Nanobody design review: a Leuconostoc pyridoxamine 5'-phosphate oxidase family protein

Target sequence: MLQKTLGILENVMVLSTVSESKALTTSVITFKQSRSESNVFYLVTAGDTQRVAQIRATGRAAFTTWYQAKTGQRISSNQVTATIIDDRELQHTLDKHPEIKELSDDFSHQVIIKLRVHTLIIESFRDQPRVMTFEN

Starting nanobody, numbered sequentially like the target: QVQLVESGGGLVQAGGSLRLSCVVSGSGFSVAVLGWYRQAPGKQRELVAAINSGDITYYVDSVKGRFTISKDNAKKTVYLQMNSLKPEDTADYFCNLLFFRDGLRDVWGQGTQVTVSS

Predicted structure:
């Protein structure tokens, strides 16, 4: 039962971020893949959290998903550039990427985390792992 | 704000059918796990069925083959088609939207009563 339930969490990742002092933070967060850039993932969270402070300081992140029940696949990466989108850039980004609005109704105290994946690992119960690399 | 409004409950004889609807307003429909839970008097609320953004479904064993969860993305509505109803299906049925932001976030509807008479 638990394994099947975890497989239904398709739009959810475990996100890890790191401070300049190498302290790690791990969290579970819902994401939306960009409609225009397949290696870009958006997340929305409160701006006053540890993971936001860590991303502002280091730009470093890693993530993994659960194995999807239908395909038997999960994705992960530790080659990610993470950025925070807030203030002046926030509304422009929402206008350009309206899919982000599926993550929240209210951005007044929230920021967008943009994950740009450079190397993606695709793992499966059935097949050998695949590695995809992205130039930009 | 995200709001969930259920409808379609009622009184039905055993062997009958009902279709529950849950309309979602606000964000989350396209990224969350949407579910139906039920709670009989004196019992804990239990998951009945769930569906995610990719149409992957889950059913508790007691309803497999009788209940079908589905959704209409244009109407932001999730459905529970309940066939071959039994008296033990009698409960309040609740729609749920599950996502993660700053921890686990559940949004619940107010529920709709299903009563199955013998």
């Amino acid at each position: 039962m638990l394994q099947k339930t975890l497989g239904i969490l398709e739009n959810v990742m475990v996100l890890s971020t790191v401070s300049e002092s190498k302290a790690l933070t791990t969290s579970v967060i819902t994401f939306k893949q960009s409609r225009s850039e397949s290696n870009v993932f958006y997340l929305v969270t409160a701006g006053d959290t540890q993971r936001v402070a860590q991303i502002r300081a280091t730009g470093r992140a890693a993530f993994t998903t659960w194995y999807q029940a239908k395909t038997g696949q999960r994705i992960s990466s530790n080659q990610v550039t993470a950025t925070i989108i807030d203030d002046r850039e926030l509304q422009h980004t929402l206008d350009k990427h309206p899919e982000i609005k599926e993550l929240s109704d209210d951005f007044s105290h929230q920021v967008i985390i943009k994950l740009r994946v450079h190397t993606l690992i695709i793992e499966s119960f059935r097949d050998q792992p695949r590695v995809m690399t992205f130039e930009n | 704000q995200v709001q969930l409004v259920e409808s379609g409950g009622g009184l039905v004889q055993a062997g009958g059918s009902l279709r529950l609807s849950c309309v979602v307003s606000g964000s989350g429909f396209s990224v969350a796990v949407l579910g139906w839970y039920r709670q009989a008097p004196g019992k804990q609320r239990e998951l009945v069925a769930a569906i995610n953004s990719g149409d992957i479904t889950y059913y508790v064993d007691s309803v497999k083959g009788r209940f079908t969860i589905s959704k209409d993305n244009a109407k932001k509505t999730v459905y529970l088609q309940m066939n071959s109803l039994k008296p033990e299906d009698t409960a309040d049925y609740f729609c749920n939207l599950l996502f993660f932001r700053d921890g686990l976030r559940d949004v619940w509807g107010q529920g709709t009563q299903v009563t199955v008479s013998s």

All structures and binding changes here come from computation, not lab measurement.

Round 1. The swap is S to R at position 27, in the nanobody's CDR1. The serine rests against target E102 and S104 and hydrogen-bonds to D105. Predicted binding after the swap is worse than that of the incumbent, the best design so far, which stays. The variant has no reliable pose, so contacts cannot explain why arginine fails beside these acidic residues.

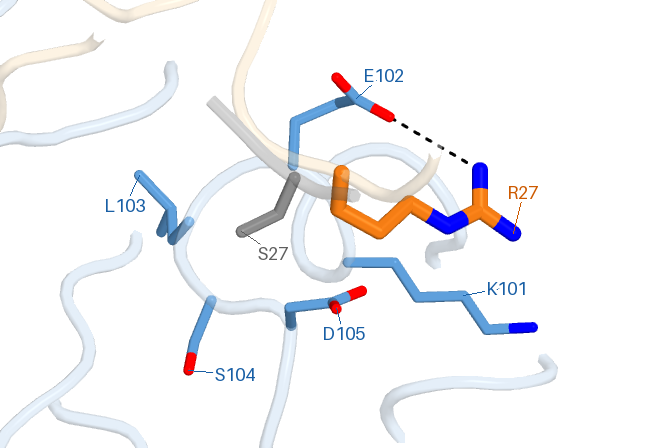
S to R at position 27 near target E102, S104 and D105, with the old side chain gray, the new one orange and target residues blue. Dashes in these pictures mark polar contacts in a single prediction; some don't hold up in repeat predictions, and the text doesn't count them.

Round 2. The swap is G to V at position 28, in CDR1, where the glycine makes a backbone hydrogen bond with target E102. In silico, this should leave affinity about the same, and the incumbent stays. The valine lies against target L103 and S104, but the backbone bond goes, and nanobody S27 stops resting on target E102 and S104. The gains and losses plausibly cancel.

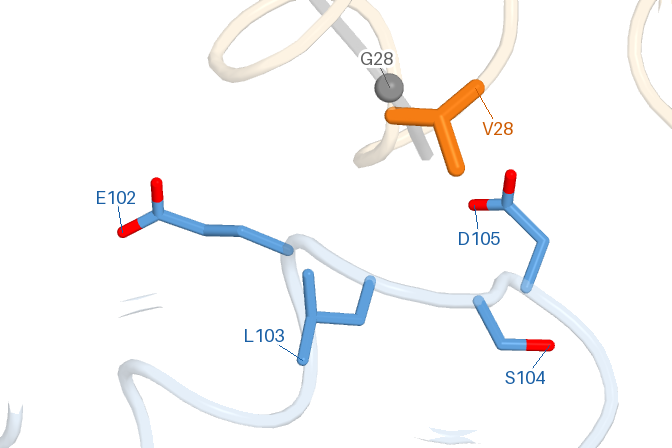
G to V at position 28, with target E102, L103, S104 and D105.

Round 3. The swap is I to T at position 56, in CDR2, where the isoleucine leans on target A69 and K70. This variant's computed binding is stronger than the incumbent's, and it takes over. The threonine only grazes the target, but its neighbors gain: nanobody G54 hydrogen-bonds through its backbone to target K70, N52 settles against target E10, and V33 reaches target L9. A smaller, polar side chain may let the loop sit closer to this charged patch.

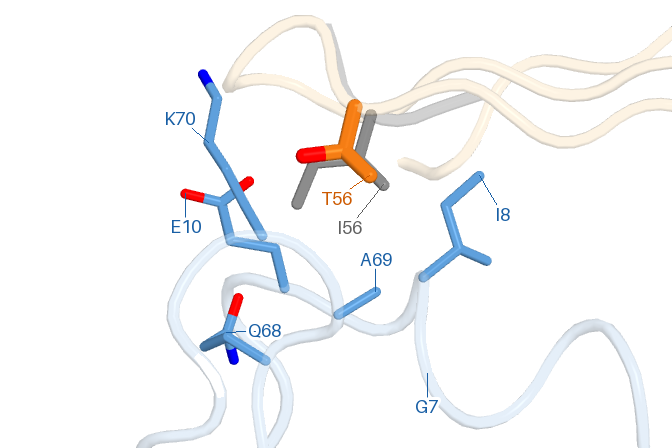
I to T at position 56, with target I8, E10, A69 and K70.

Round 4. Two CDR1 swaps come together, G to V at position 28 and S to A at position 30. Both old residues hydrogen-bond to target E102, and the serine also rests against it. The modelled effect is to strengthen binding, and both swaps join T56 in the incumbent. The valine meets target L103 and S104, while the alanine still touches E102 without bonding to it. Elsewhere, the backbone of nanobody V31 bonds to target N11, and T56 bonds to target E10, though S27 and V33 lose some packing. The loop may be settling into a better position. The valine alone was neutral before T56 arrived and the alanine is untested alone, so neither gets sole credit.

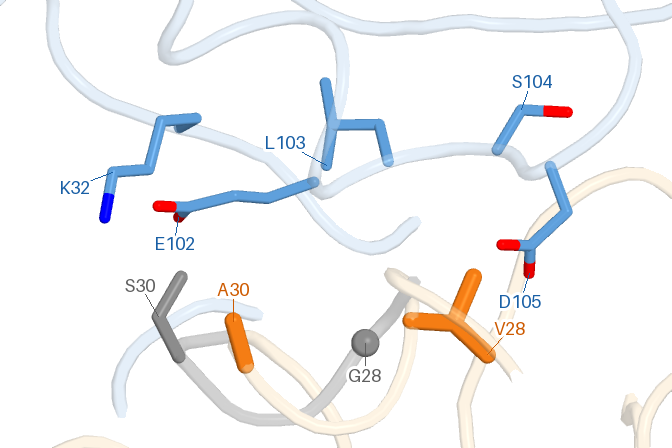
G to V at position 28 and S to A at position 30, with target E102, L103, S104 and D105.

Round 5. The swap is V to N at position 31, in CDR1. The valine nestles among target T30, E102 and L103, with its backbone bonded to N11. The change is predicted to make the nanobody bind far worse, and it is dropped. No dependable pose emerges. A polar amide is probably a poor substitute where a nonpolar side chain lay against a leucine.

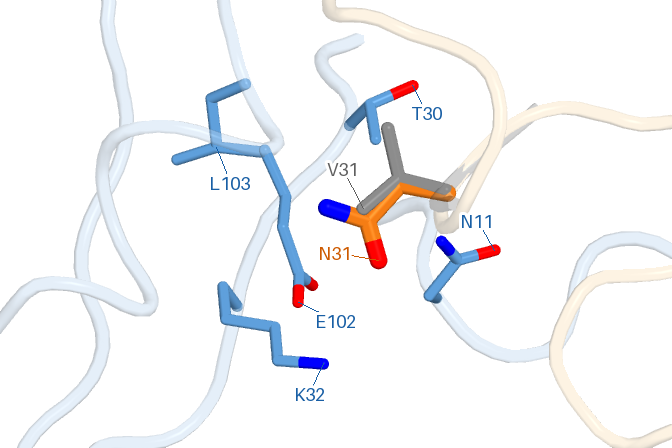
V to N at position 31, laid onto the incumbent's pose, with target N11, T30, E102 and L103.

Round 6. The swap is F to D at position 100, in CDR3. The ring covers target L9, V12, V28 and I29, and the backbone hydrogen-bonds to target T30. The predicted outcome is a large loss of affinity, so the incumbent stands. The variant cannot be placed with confidence. Aspartate likely gives up the hydrophobic packing and brings a charge to a surface that cannot satisfy it.

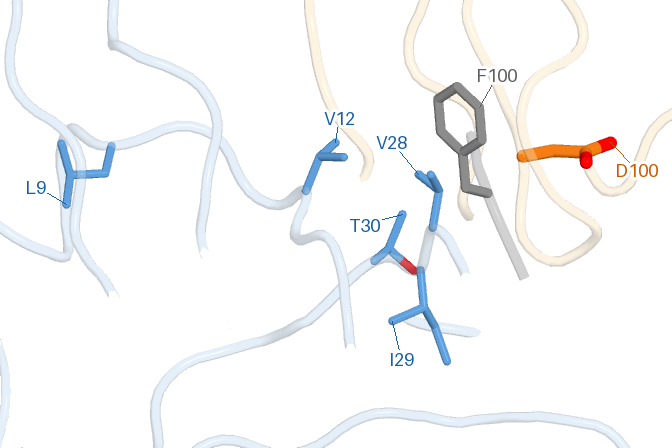
F to D at position 100, with target L9, V12, V28, I29 and T30.

Round 7. The swaps are S to N at position 27 and F to L at position 100. The serine hydrogen-bonds to target D105, and the phenylalanine covers the hydrophobic patch around target V12. Computed binding is far worse than the incumbent's, and neither swap is kept. The asparagine retains only the backbone bond to target D105, the leucine finds no consistent contact, and nanobody V31 and T56 lose their bonds to target N11 and E10. Losing the ring is a plausible cause, but the two effects cannot be separated.

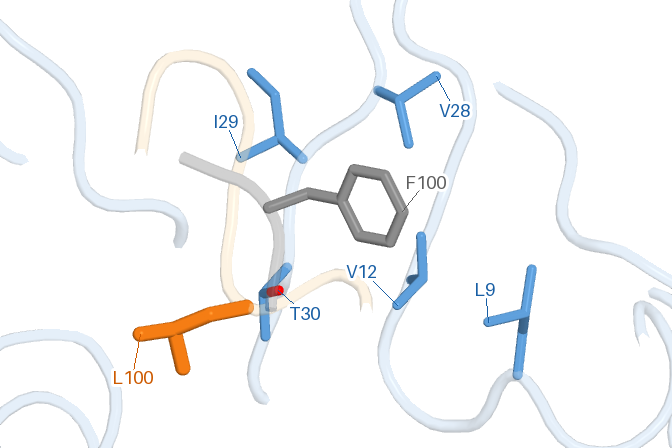
F to L at position 100, with target L9, V12, V28, I29 and T30.

Round 8. The swaps are S to Y at position 27 and D to P at position 102, in CDR3. The serine bonds to target D105, while the aspartate hydrogen-bonds to target T45 and the A46 backbone and forms a salt bridge with R51. In silico, the pair should lower affinity sharply, and it is set aside. There is no trustworthy pose to read. Proline cannot reproduce the aspartate's polar network, though the bulky tyrosine may also contribute.

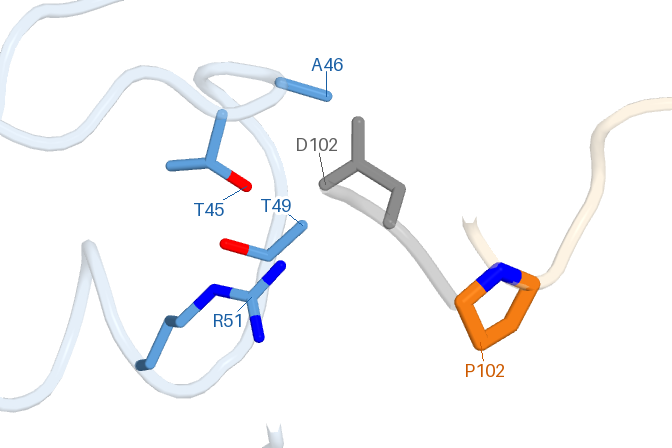
D to P at position 102, laid onto the incumbent's pose, with target T45, A46 and R51.

Round 9. The swaps are V to Q at position 31 and T to N at position 56. The valine sits among target T30, E102 and L103, and the threonine hydrogen-bonds to target E10. This variant's modelled binding is far weaker, leaving the incumbent in place. Its pose is again uncertain. The result echoes the amide at position 31 in round 5, although the change at 56 may share the blame.

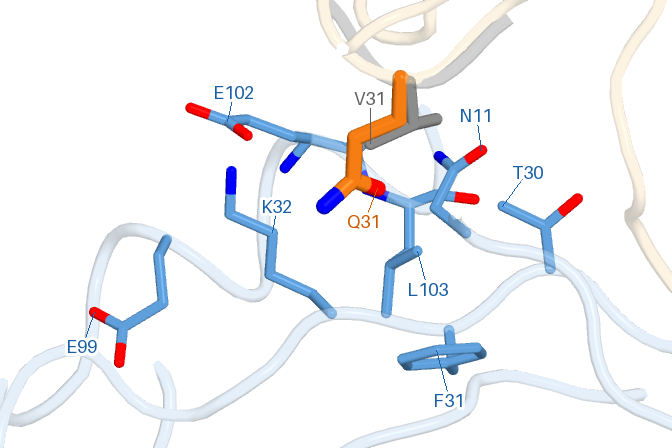
V to Q at position 31, laid onto the incumbent's pose, with target N11, T30, E102 and L103.

Round 10. The swap is S to R at position 27, now alongside V28, A30 and T56. Here the serine's only partner is target D105. The predicted effect is to strengthen binding, and R27 joins the incumbent. The arginine lies along target K101 and D105, hydrogen-bonds to the backbone of K101 and S104, and keeps the backbone bond to D105. Nanobody V28 also gains a backbone bond to target D105. Arginine suits exposed carbonyl oxygens, and since the same swap lost in round 1, the intervening changes probably position it to reach them.

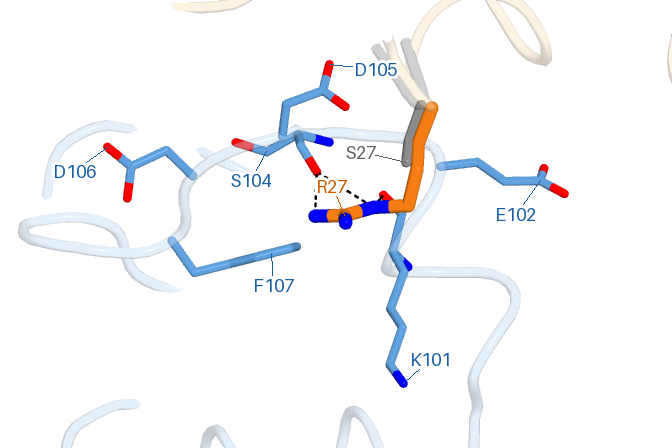
S to R at position 27, with target K101, S104 and D105.

Round 11. The swap is Y to F at position 58, in CDR2, where the tyrosine touches target M1. The nanobody is expected to bind about as well as before, so the tyrosine stays. The phenylalanine rests against target K4 instead. The hydroxyl appears to add little here.

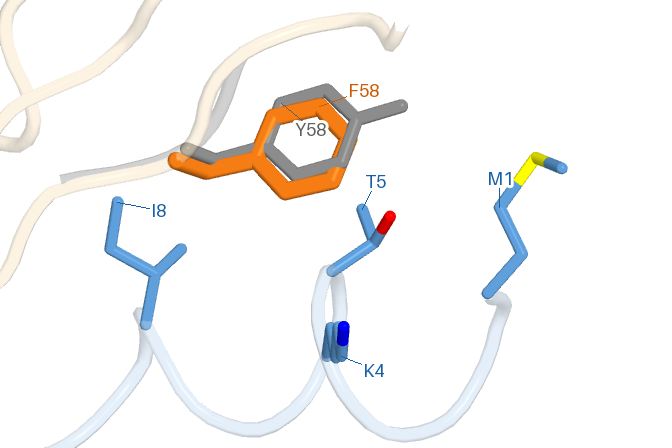
Y to F at position 58, with target M1 and K4.

Round 12. The CDR3 swaps are F to V at position 99 and F to P at position 100. The first ring only brushes target T30, while the second covers the hydrophobic patch. The computed outcome is a large loss of affinity, and both are discarded. The valine remains marginal. The proline touches target T30 and keeps a backbone bond there but leaves L9, V12, V28 and I29, and nanobody N52 loses its hold on target I8. The uncovered patch is the likelier cause, though neither swap is isolated.

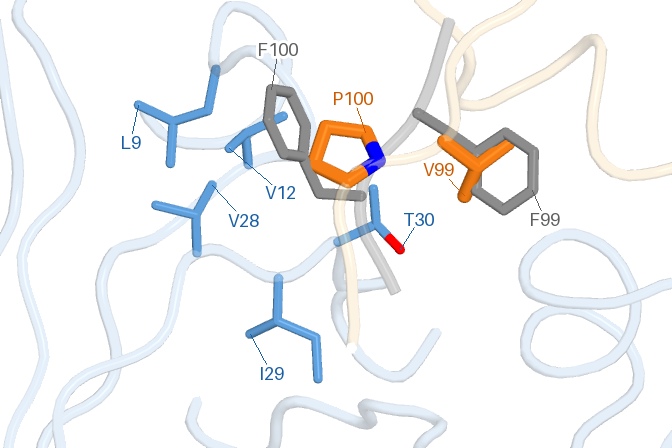
F to V at position 99 and F to P at position 100, with target L9, V12, V28, I29 and T30.

Round 13. The swaps are V to A at position 28 and I to L at position 51, in CDR2. The valine rests on target S104 with its backbone bonded to D105, and the isoleucine hardly reaches target I8. Predicted binding is far worse than the incumbent's, which stays. Both new residues only skim the target, and nanobody R27 loses its bond to the target K101 backbone. The valine may brace the arginine, but the leucine could also disturb the nanobody's own packing.

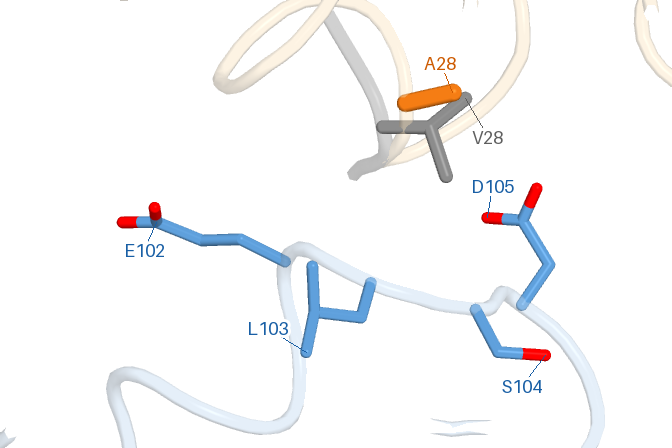
V to A at position 28, with target E102, L103, S104 and D105.

Round 14. The swap is V to T at position 31, the residue lying among target T30, E102 and L103. In silico, it should lower affinity greatly, and it is not kept. The threonine hydrogen-bonds to the target E102 backbone but loses the valine's packing and its backbone bond to target N11. Since the two side chains have nearly the same shape, this site seems to need nonpolar character, consistent with rounds 5 and 9.

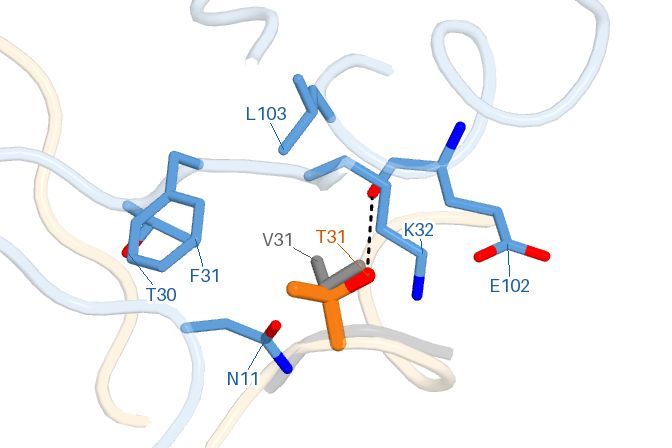
V to T at position 31, with target N11, T30, E102 and L103.

Round 15. The swaps are T to S at position 56 and F to L at position 100. The threonine bonds to target E10, and the ring spans target L9, V12, V28 and I29. This variant's computed binding is far weaker, so the incumbent holds. The serine loses the bond to target E10. The leucine this time keeps most of the ring's contacts but misses target L9, and nanobody V31 slips off target T30 and L103. Either shortened side chain could be loosening the fit.

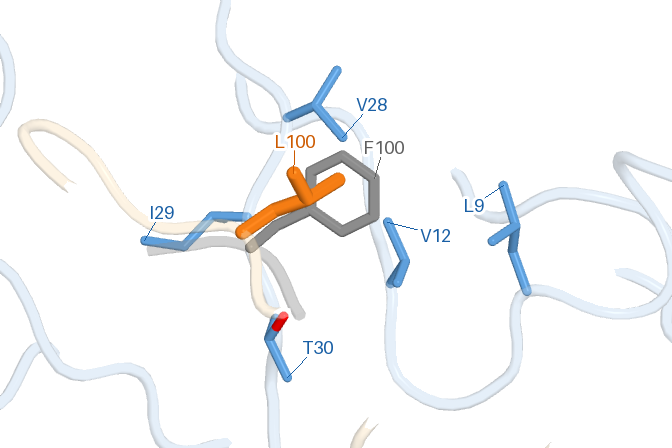
F to L at position 100, with target L9, V12, V28, I29 and T30.

The best design is the incumbent from round 10, carrying R27, V28, A30 and T56. It is predicted to bind far better than the start, with a moderately confident modelled interface.

Final sequence: QVQLVESGGGLVQAGGSLRLSCVVSGRVFAVAVLGWYRQAPGKQRELVAAINSGDTTYYVDSVKGRFTISKDNAKKTVYLQMNSLKPEDTADYFCNLLFFRDGLRDVWGQGTQVTVSS

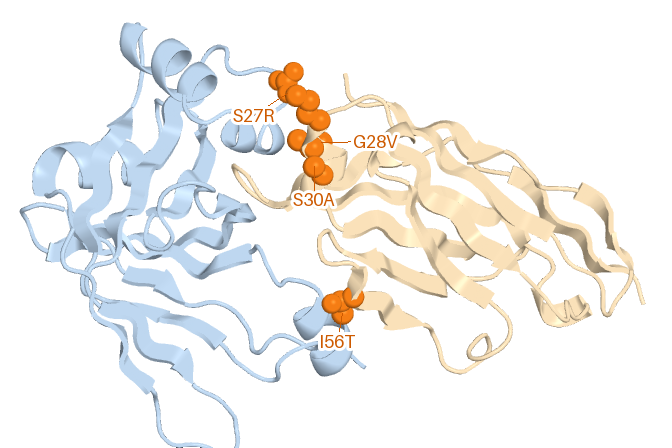
The final complex, with the target pale blue, the nanobody pale orange and side chains that differ from the start as orange spheres.

Against this target, the predictions favor two nonpolar anchors on the nanobody: F100 over target L9, V12, V28 and I29, and V31 beside target T30 and L103. Every variant that shrinks the first or makes the second polar fares much worse. They also favor keeping an acid at nanobody position 102, facing target T45 and R51, though its only replacement came with another swap.

Around these anchors, the predictions favor a small polar threonine at nanobody position 56 near target E10, and arginine at 27 against the backbone of target K101 and S104. That arginine helps only in the design already holding V28, A30 and T56, so these are best kept together. Nanobody position 58 accepts either tyrosine or phenylalanine. Avoid putting charge on the hydrophobic patch or trading nonpolar packing at position 31 for a hydrogen bond.